# Side-chain changes in a nanobody directed at ribosomal protein bS6

A glutamate on a helix, met by three residues of the starting nanobody, marked the binding site on small ribosomal subunit protein bS6 from an unclassified Candidatus Melainabacteria. All structures and binding outcomes below were computed, not measured.

Target sequence: MQKAPVKNLYEALIIIKPNLSDDDIEKNISQVESAIKNYGGNIVRIEEPVRRKFTHKIKSFKEGYYISFLFNAPPESPNTLKRTLIISDDVLRHVVLRREN

Starting nanobody: EVQLVESGGGLVQAGGFLRLSCELRGSRFGFLPNAWFRQAPGKEREFVAGMFGPSGTTEFVKGRFTISRDNAKSTVYLQMSSLKPEDTAIYFCARQRYIQYTTDPSGFDYWGRGTQVTVSS

The two are predicted to dock like this:
């Protein structure tokens, strides 16, 4: 008898430094994809990066690129992903939210 | 406005080779997905090959066709080998505004006009 792992639908919104080249933006996206996959998730959709100004500075930056990741993953994945994002030099901020099951 | 311009089609003998090109105009991020579709007379448009990853990951659908990208030239290629008469079709370049794996034409935002490939016996 096999039990399938429970996977939930999550959205991660990350904000990265504004002074990155398009290649560096791609590398950051690839790193987040790899982290999600390493912990048993799969990507559903990644939105095109959008550059936006902040209401208040974040780590001395006044703007950044917003990138949304929609993915399915095991319930422990949000915490593991957050740890990866915290140590990334290019990531200014992140939010990981559960969407529908 | 994003424009996709295909070239490289033509008449070729069975067993031959062709390289299709798709020039990307007005698109900012080179890593956004591109795919090739084809449509033979009387058939629906079908997926041929696509690139769906920002790391340059290439996905191969037919085993004989290879998709590639040259960001410096803003161009996506379809290398076609061991061509057969059943490969005869109009080939279309397509592009997404986001990264999502799909082989469904409705999942693509931008389309070229297509280039004819005719493979004779």
């Amino acid at each position: 008898m096999q039990k399938a792992p429970v996977k939930n639908l999550y959205e991660a919104l990350i904000i990265i430094k504004p002074n990155l080249s398009d290649d560096d933006i791609e590398k950051n996206i690839s790193q987040v994809e790899s982290a999600i996959k390493n912990y048993g998730g799969n990507i559903v959709r990644i939105e095109e990066p959008v550059r936006r100004k902040f209401t208040h500075k974040i780590k001395s930056f006044k703007e950044g690129y917003y990138i949304s990741f929609l993915f399915n993953a095991p319930p422990e994945s949000p915490n593991t992903l957050k740890r990866t994002l915290i140590i990334s030099d290019d990531v200014l901020r992140h939010v990981v939210l559960r969407r529908e099951n | 406005e994003v424009q996709l311009v295909e070239s490289g089609g033509g008449l070729v003998q069975a067993g031959g080779f062709l390289r299709l090109s798709c020039e990307l105009r007005g698109s900012r991020f080179g890593f956004l997905p591109n795919a090739w579709f084809r449509q033979a007379p009387g058939k629906e448009r079908e997926f041929v090959a696509g690139m769906f990853g920002p790391s340059g990951t290439t996905e191969f659908v037919k085993g004989r066709f290879t998709i590639s990208r040259d960001n410096a030239k803003s161009t996506v290629y379809l290398q076609m080998s061991s061509l057969k008469p059943e490969d005869t079709a109009i080939y279309f370049c397509a592009r997404q505004r986001y990264i999502q794996y799909t082989t469904d034409p409705s999942g693509f935002d931008y389309w070229g006009r297509g280039t004819q490939v005719t493979v004779s016996s």

Numbering is sequential along each chain, not by an antibody scheme. Residues belong to the nanobody unless assigned to the target.

The glutamate, target Glu26, formed a salt bridge with framework Arg69 and lay against Phe31 of CDR1 and Pro54 of CDR2. CDR1 also reached target Asp22, Glu48, Pro49 and Tyr65, while CDR3 met the strand bearing target Arg45 and Ile46. Each mutant was made from, and compared with, the best design so far.

## Ser55→Asn + Gln96→Arg + Arg97→Lys

Ser55 (CDR2) and Gln96 (CDR3) had no stable target contact, and Arg97 (CDR3) only grazed target Glu48. Relative to the start, predicted binding improved, and all three changes were carried forward.

Asn55 hydrogen-bonded to target Ser30, including its backbone, and Ser34, and packed against target Ser30 and Glu33. Arg96 and Lys97 gained no contacts. The longer amide probably bridged a gap that serine could not, although its effect was not isolated.

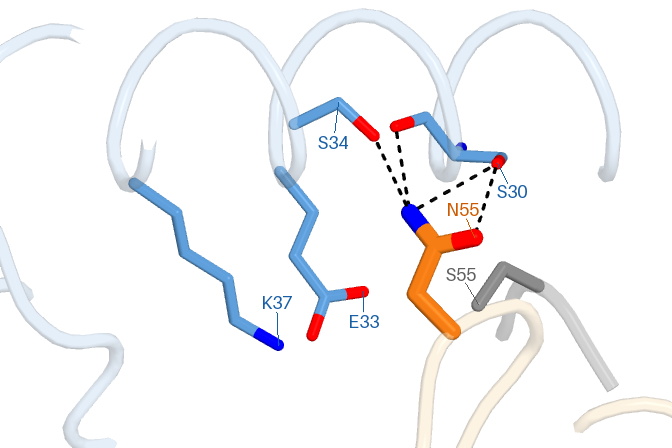
Ser55→Asn near target Ser30, Glu33, Ser34 and Lys37, with the old binder laid onto the new pose (old side chain gray, new orange, target residues blue). The close-ups each come from a single predicted structure, whose polar contacts are dashed; a bond that most other predictions lack is treated as absent in the text.

## Arg28→His + Phe31→Met + Asn55→Glu

Arg28 (CDR1) formed a salt bridge with target Asp22 and a hydrogen bond with target Tyr65. Phe31 covered target Ile25, Glu26, Ile29 and Pro49, and Asn55 bonded to the helix. The triple substitution sharply reduced predicted affinity.

No reliable complex emerged. Histidine lacks arginine's reach and dependable charge, and Glu55 may have been repelled by target Glu33.

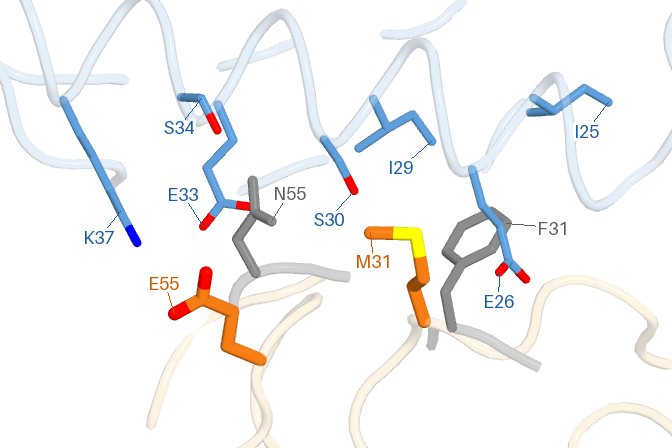
Phe31→Met + Asn55→Glu near target Ile25, Glu26, Ile29, Ser30, Glu33, Ser34 and Lys37.

## Asn55→Ala + Thr58→Ala + Ile99→Leu

Asn55 bonded to target Ser30 and Ser34, while Thr58 (CDR2) had no stable contact. Ile99 (CDR3) packed against target Ile46 and shared a backbone hydrogen bond with it. These mutations severely compromised modelled affinity.

Leu99 kept both interactions, but Ala55 made none, and Pro54 left target Glu26 and Ile29. New contacts from Phe29 and Gly30 apparently could not offset the loosening of CDR2.

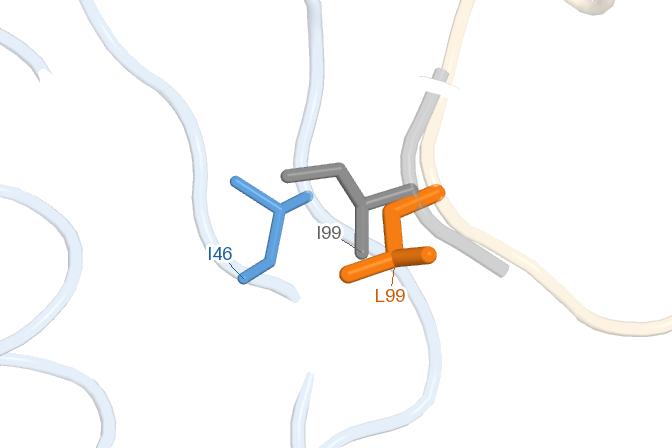
Ile99→Leu beside target Ile46.

## Phe29→Ser + Phe31→Leu

In CDR1, Phe29 rested on target Asp22, Glu48 and Pro49, and Phe31 on the adjoining patch around target Ile29. Against the best design so far, predicted binding deteriorated greatly.

The mutant could not be placed with confidence. Removing both rings probably left too little nonpolar surface to cover target Pro49 and its surroundings.

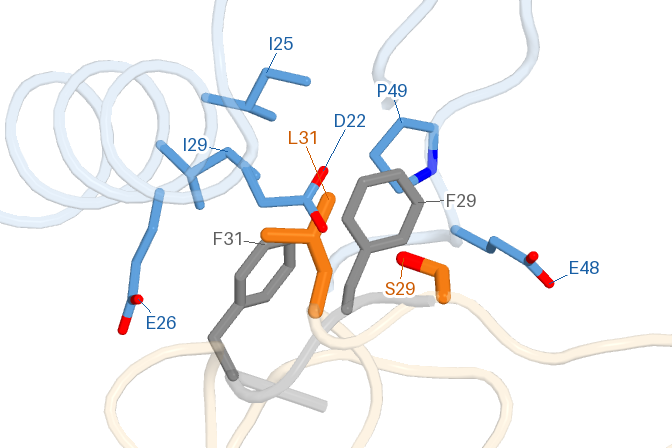
Phe29→Ser + Phe31→Leu near target Asp22, Ile25, Glu26, Ile29, Glu48 and Pro49.

## Phe31→His + Tyr98→Glu

Phe31 lay on the patch formed by target Ile25, Ile29 and Pro49, and Tyr98 (CDR3) against target Arg45 and Glu47. The double substitution greatly reduced computed affinity.

The binding mode was uncertain. Histidine's polar ring may suit that nonpolar patch poorly, and Glu98 would bring negative charge near target Glu47.

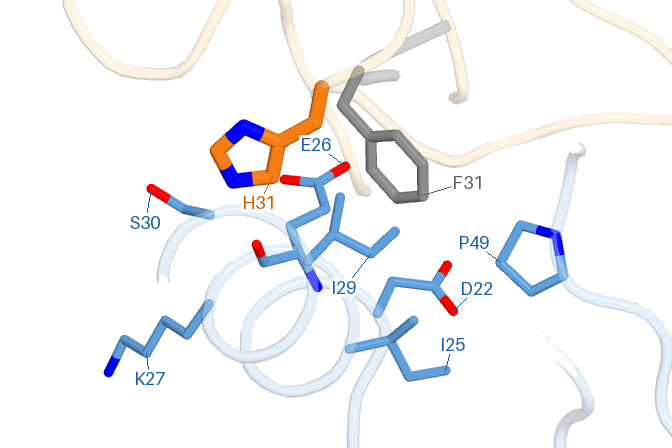
Phe31→His near target Asp22, Ile25, Glu26, Lys27, Ile29, Ser30 and Pro49.

## Leu32→Val + Ile99→Thr

Leu32 (CDR1) touched target Glu48, and Ile99 paired with target Ile46. These mutations were predicted to compromise affinity severely.

Both contacts survived, and Thr99 added a hydrogen bond to the backbone of target Ile46. Ser27 and Phe29 also gained contacts, but Phe31 lost target Ile25, and Pro54 lost target Glu26 and Ile29. Disturbed packing on the helix may have outweighed the added bonds.

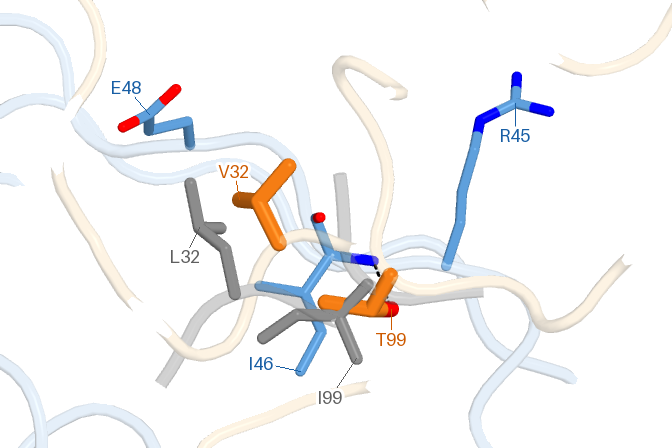
Leu32→Val + Ile99→Thr near target Arg45, Ile46 and Glu48.

## Phe52→Ile + Asn55→Ala + Ile99→Gly

Phe52 (CDR2) made no lasting target contact, whereas Asn55 held the helix and Ile99 the strand. Modelled binding was far weaker than for the best design so far.

No dependable pose was found. Alanine cannot form the amide's hydrogen bonds, and glycine would remove side-chain packing on target Ile46 and probably loosen CDR3.

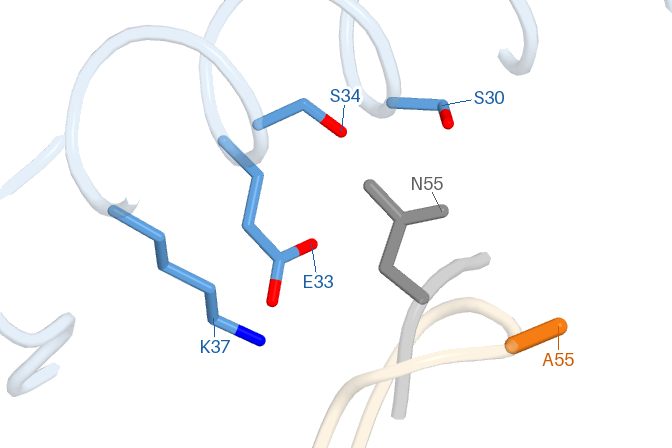
Asn55→Ala near target Ser30, Glu33, Ser34 and Lys37, with the mutant laid onto the earlier pose.

## Phe29→Trp + Asn55→Met + Tyr98→Asn

Phe29 sat against target Asp22, Glu48 and Pro49, Asn55 bonded to the two target serines, and Tyr98 touched target Arg45 and Glu47. The substitutions greatly lowered predicted affinity.

The complex was poorly defined. Tryptophan may have been too bulky, methionine could not replace the hydrogen bonds, and asparagine offered less packing surface than tyrosine.

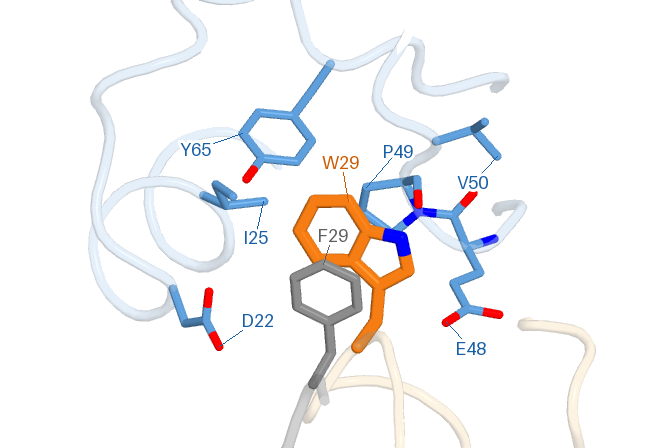
Phe29→Trp near target Asp22, Ile25, Glu48, Pro49, Val50 and Tyr65, with the mutant laid onto the earlier pose.

## Phe31→Trp + Gln100→Leu

Phe31 spanned target Ile25, Glu26, Ile29 and Pro49, and Gln100 (CDR3) leaned on target Arg45. The two mutations badly compromised computed affinity.

No trustworthy placement resulted. Tryptophan is aromatic and largely nonpolar, so size may also matter at position 31, though Leu100 could have contributed.

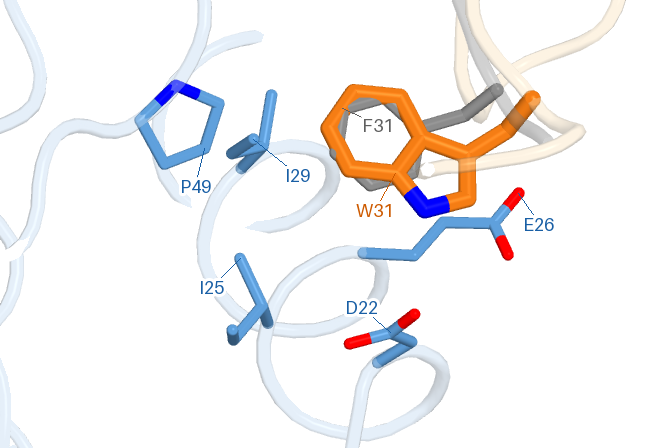
Phe31→Trp near target Asp22, Ile25, Glu26, Ile29 and Pro49.

## Leu32→Glu + Ile99→Leu

Leu32 packed against target Glu48, and Ile99 against target Ile46. Compared with the best design so far, predicted binding deteriorated sharply.

The mutant had no reliable pose. Since Leu99 had kept its strand contacts in an earlier mutant, repulsion between Glu32 and target Glu48 was a plausible cause.

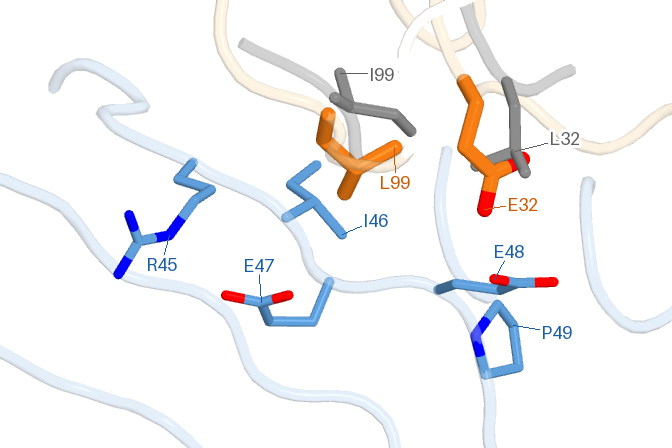
Leu32→Glu + Ile99→Leu near target Arg45, Ile46, Glu47, Glu48 and Pro49, with the mutant laid onto the earlier pose.

## Phe29→Leu + Asn55→His

Phe29 contacted target Asp22, Glu48 and Pro49, and Asn55 contacted target Ser30, Glu33 and Ser34. The paired substitutions reduced modelled affinity by a wide margin.

The nanobody shifted, leaving Leu29 without a stable contact and His55 bonded to target Asp23. Arg28 lost its bonds to target Asp22 and Tyr65, and Phe31 moved from target Ile29 toward Asp22 and Glu48. The original side chains may have helped fix the nanobody's position along the helix.

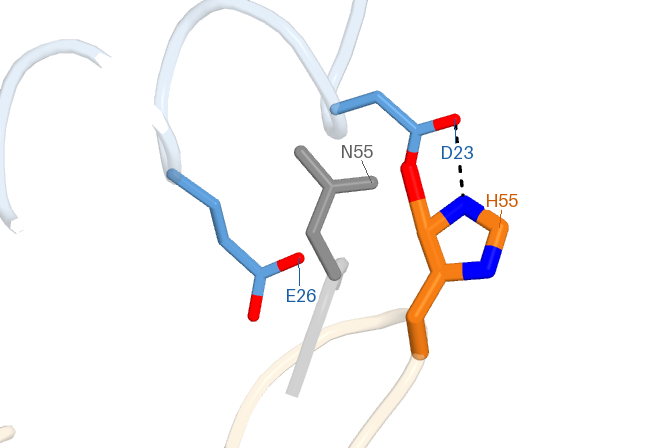
Asn55→His near target Asp23 and Glu26, with the old binder laid onto the new pose.

## Phe31→His + Asn55→Lys

Phe31 covered the patch around target Ile29, and Asn55 bonded to target Ser30 and Ser34. These mutations heavily compromised predicted affinity.

The pose was unresolved. Lysine might have paired with target Glu33, but any such benefit apparently could not make up for losing the phenyl ring and the amide.

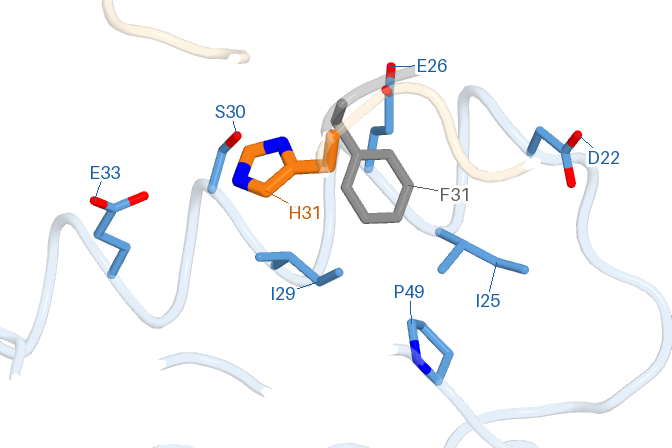
Phe31→His near target Asp22, Ile25, Glu26, Ile29, Ser30, Glu33 and Pro49.

## Phe31→Val + Leu32→Phe + Pro54→Ala

Phe31 and Pro54 both touched target Glu26 and Ile29, and Leu32 touched target Glu48. Computed binding fell far below that of the best design so far.

No convincing complex formed in the model. Valine and alanine would both cover less of the helix, and a ring at position 32 apparently did not compensate.

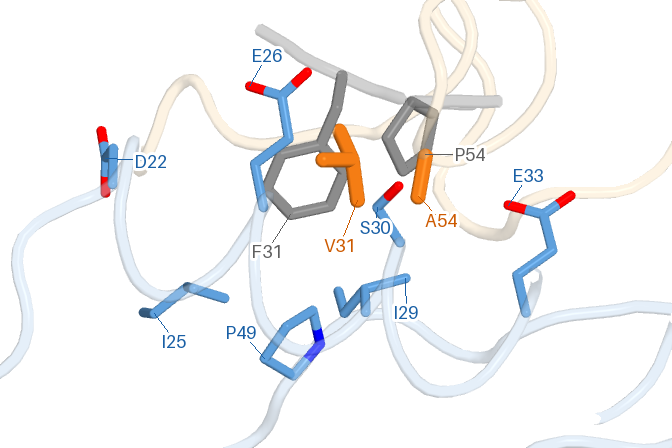
Phe31→Val + Pro54→Ala near target Asp22, Ile25, Glu26, Ile29, Ser30, Glu33 and Pro49.

## Asn55→Gln + Lys97→His

Asn55 bonded to target Ser30 and Ser34, while Lys97 only brushed target Glu48. The double substitution enhanced predicted affinity, and both changes were carried forward.

Gln55 kept the serine bonds and added one to target Lys37, whereas His97 remained peripheral. Phe29 gained target Ile25, and Gln100 lost target Arg45. Glutamine's extra methylene probably let the amide reach farther along the helix, though the changes were not tested separately.

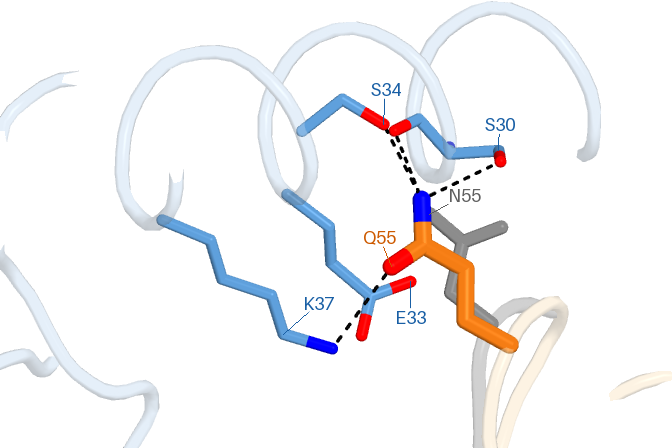
Asn55→Gln near target Ser30, Glu33, Ser34 and Lys37.

## Phe31→Ala + Tyr98→Asn

Phe31 still covered target Ile25, Glu26, Ile29 and Pro49, and Tyr98 rested on target Arg45. The mutations severely compromised modelled affinity.

The placement was unreliable, plausibly because two broad rings gave way to side chains too small to cover the same surfaces.

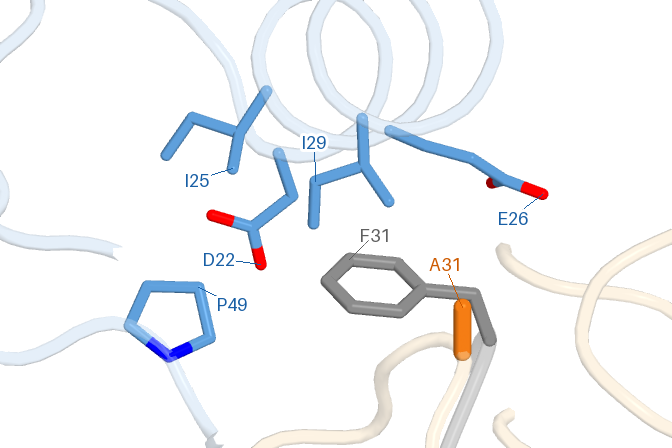
Phe31→Ala near target Asp22, Ile25, Glu26, Ile29 and Pro49, with the mutant laid onto the earlier pose.

## Phe31→Met + Tyr98→Trp

Phe31 lay between the target's helix and Pro49, and Tyr98 against target Arg45. Relative to the best design so far, predicted binding deteriorated greatly.

No well-defined pose emerged. Both positions stayed largely nonpolar, suggesting that shape mattered at one or both.

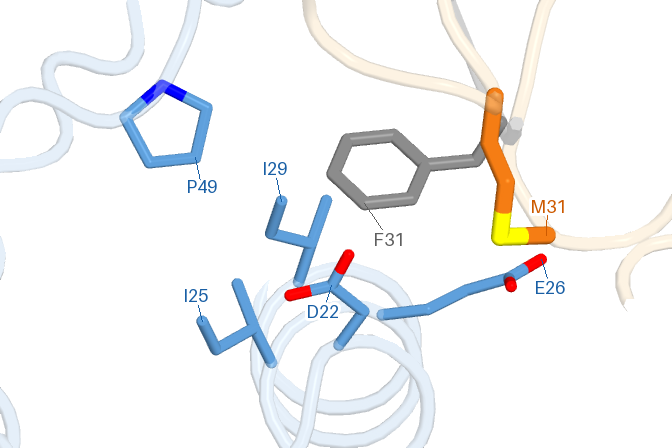
Phe31→Met near target Asp22, Ile25, Glu26, Ile29 and Pro49, with the mutant laid onto the earlier pose.

## Phe29→His + Phe31→Ser

Phe29 and Phe31 shared target Ile25 and Pro49. The substitutions sharply reduced computed affinity.

The model gave no dependable complex. Two polar side chains probably made a poor cover for this nonpolar surface.

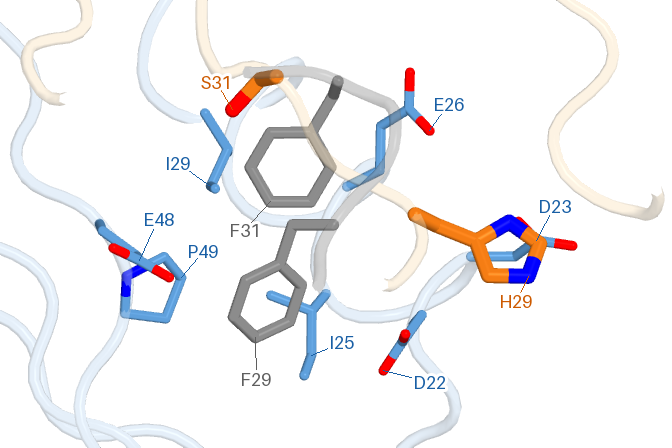
Phe29→His + Phe31→Ser near target Asp22, Asp23, Ile25, Glu26, Ile29, Glu48 and Pro49, with the mutant laid onto the earlier pose.

## Leu32→Asn + Pro54→Leu + Ile99→Gln

Leu32 met target Glu48, Pro54 met target Glu26, Ile29 and Ser30, and Ile99 met target Ile46. The triple mutation greatly compromised predicted affinity.

The binding mode was again uncertain. Two nonpolar side chains became polar, and leucine may have crowded the helix where proline had fitted.

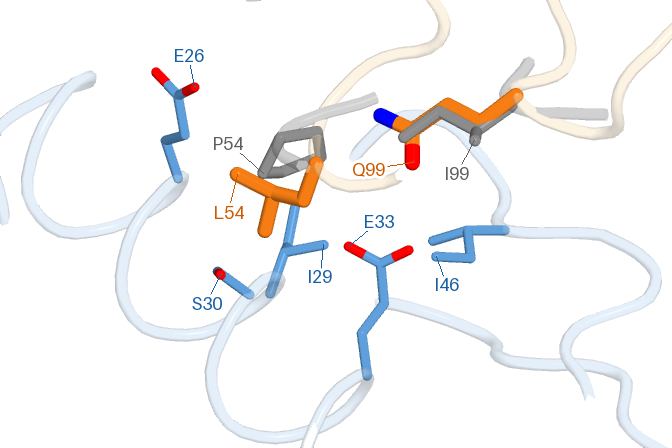
Pro54→Leu + Ile99→Gln near target Glu26, Ile29, Ser30, Glu33 and Ile46, with the mutant laid onto the earlier pose.

## The resulting design

The best design overall carried Ser55→Gln + Gln96→Arg + Arg97→His. It had a confidently modelled interface and was predicted to bind far better than the start.

Final sequence: EVQLVESGGGLVQAGGFLRLSCELRGSRFGFLPNAWFRQAPGKEREFVAGMFGPQGTTEFVKGRFTISRDNAKSTVYLQMSSLKPEDTAIYFCARRHYIQYTTDPSGFDYWGRGTQVTVSS

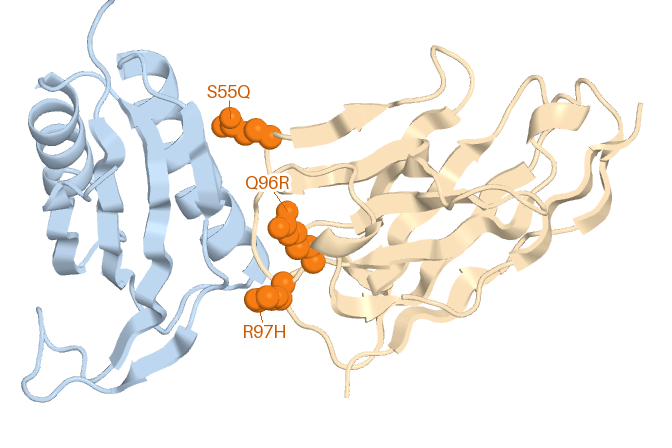
The final complex, with the target pale blue, the nanobody pale orange and side chains differing from the start as orange spheres.

## What the predictions favored

The predictions favored phenylalanine at both 29 and 31, covering target Ile25, Ile29 and Pro49 between them. Every mutant that replaced either ring fared far worse, whether the replacement was smaller, larger or polar. At position 55 they favored a neutral amide, with glutamine reaching target Ser30, Ser34 and Lys37.

Around these, the best design retained Arg28 and Arg69 opposite target Asp22 and Glu26, compact Pro54 on the helix, Leu32 on target Glu48, Tyr98 on target Arg45, and Ile99 paired with target Ile46. Positions 96 and 97 varied while making little or no contact.

Because changes always came in combination, these preferences are inferences. They argue against replacing the CDR1 rings or the amide at 55, placing acids beside the target's glutamates, and trading nonpolar packing for an extra hydrogen bond.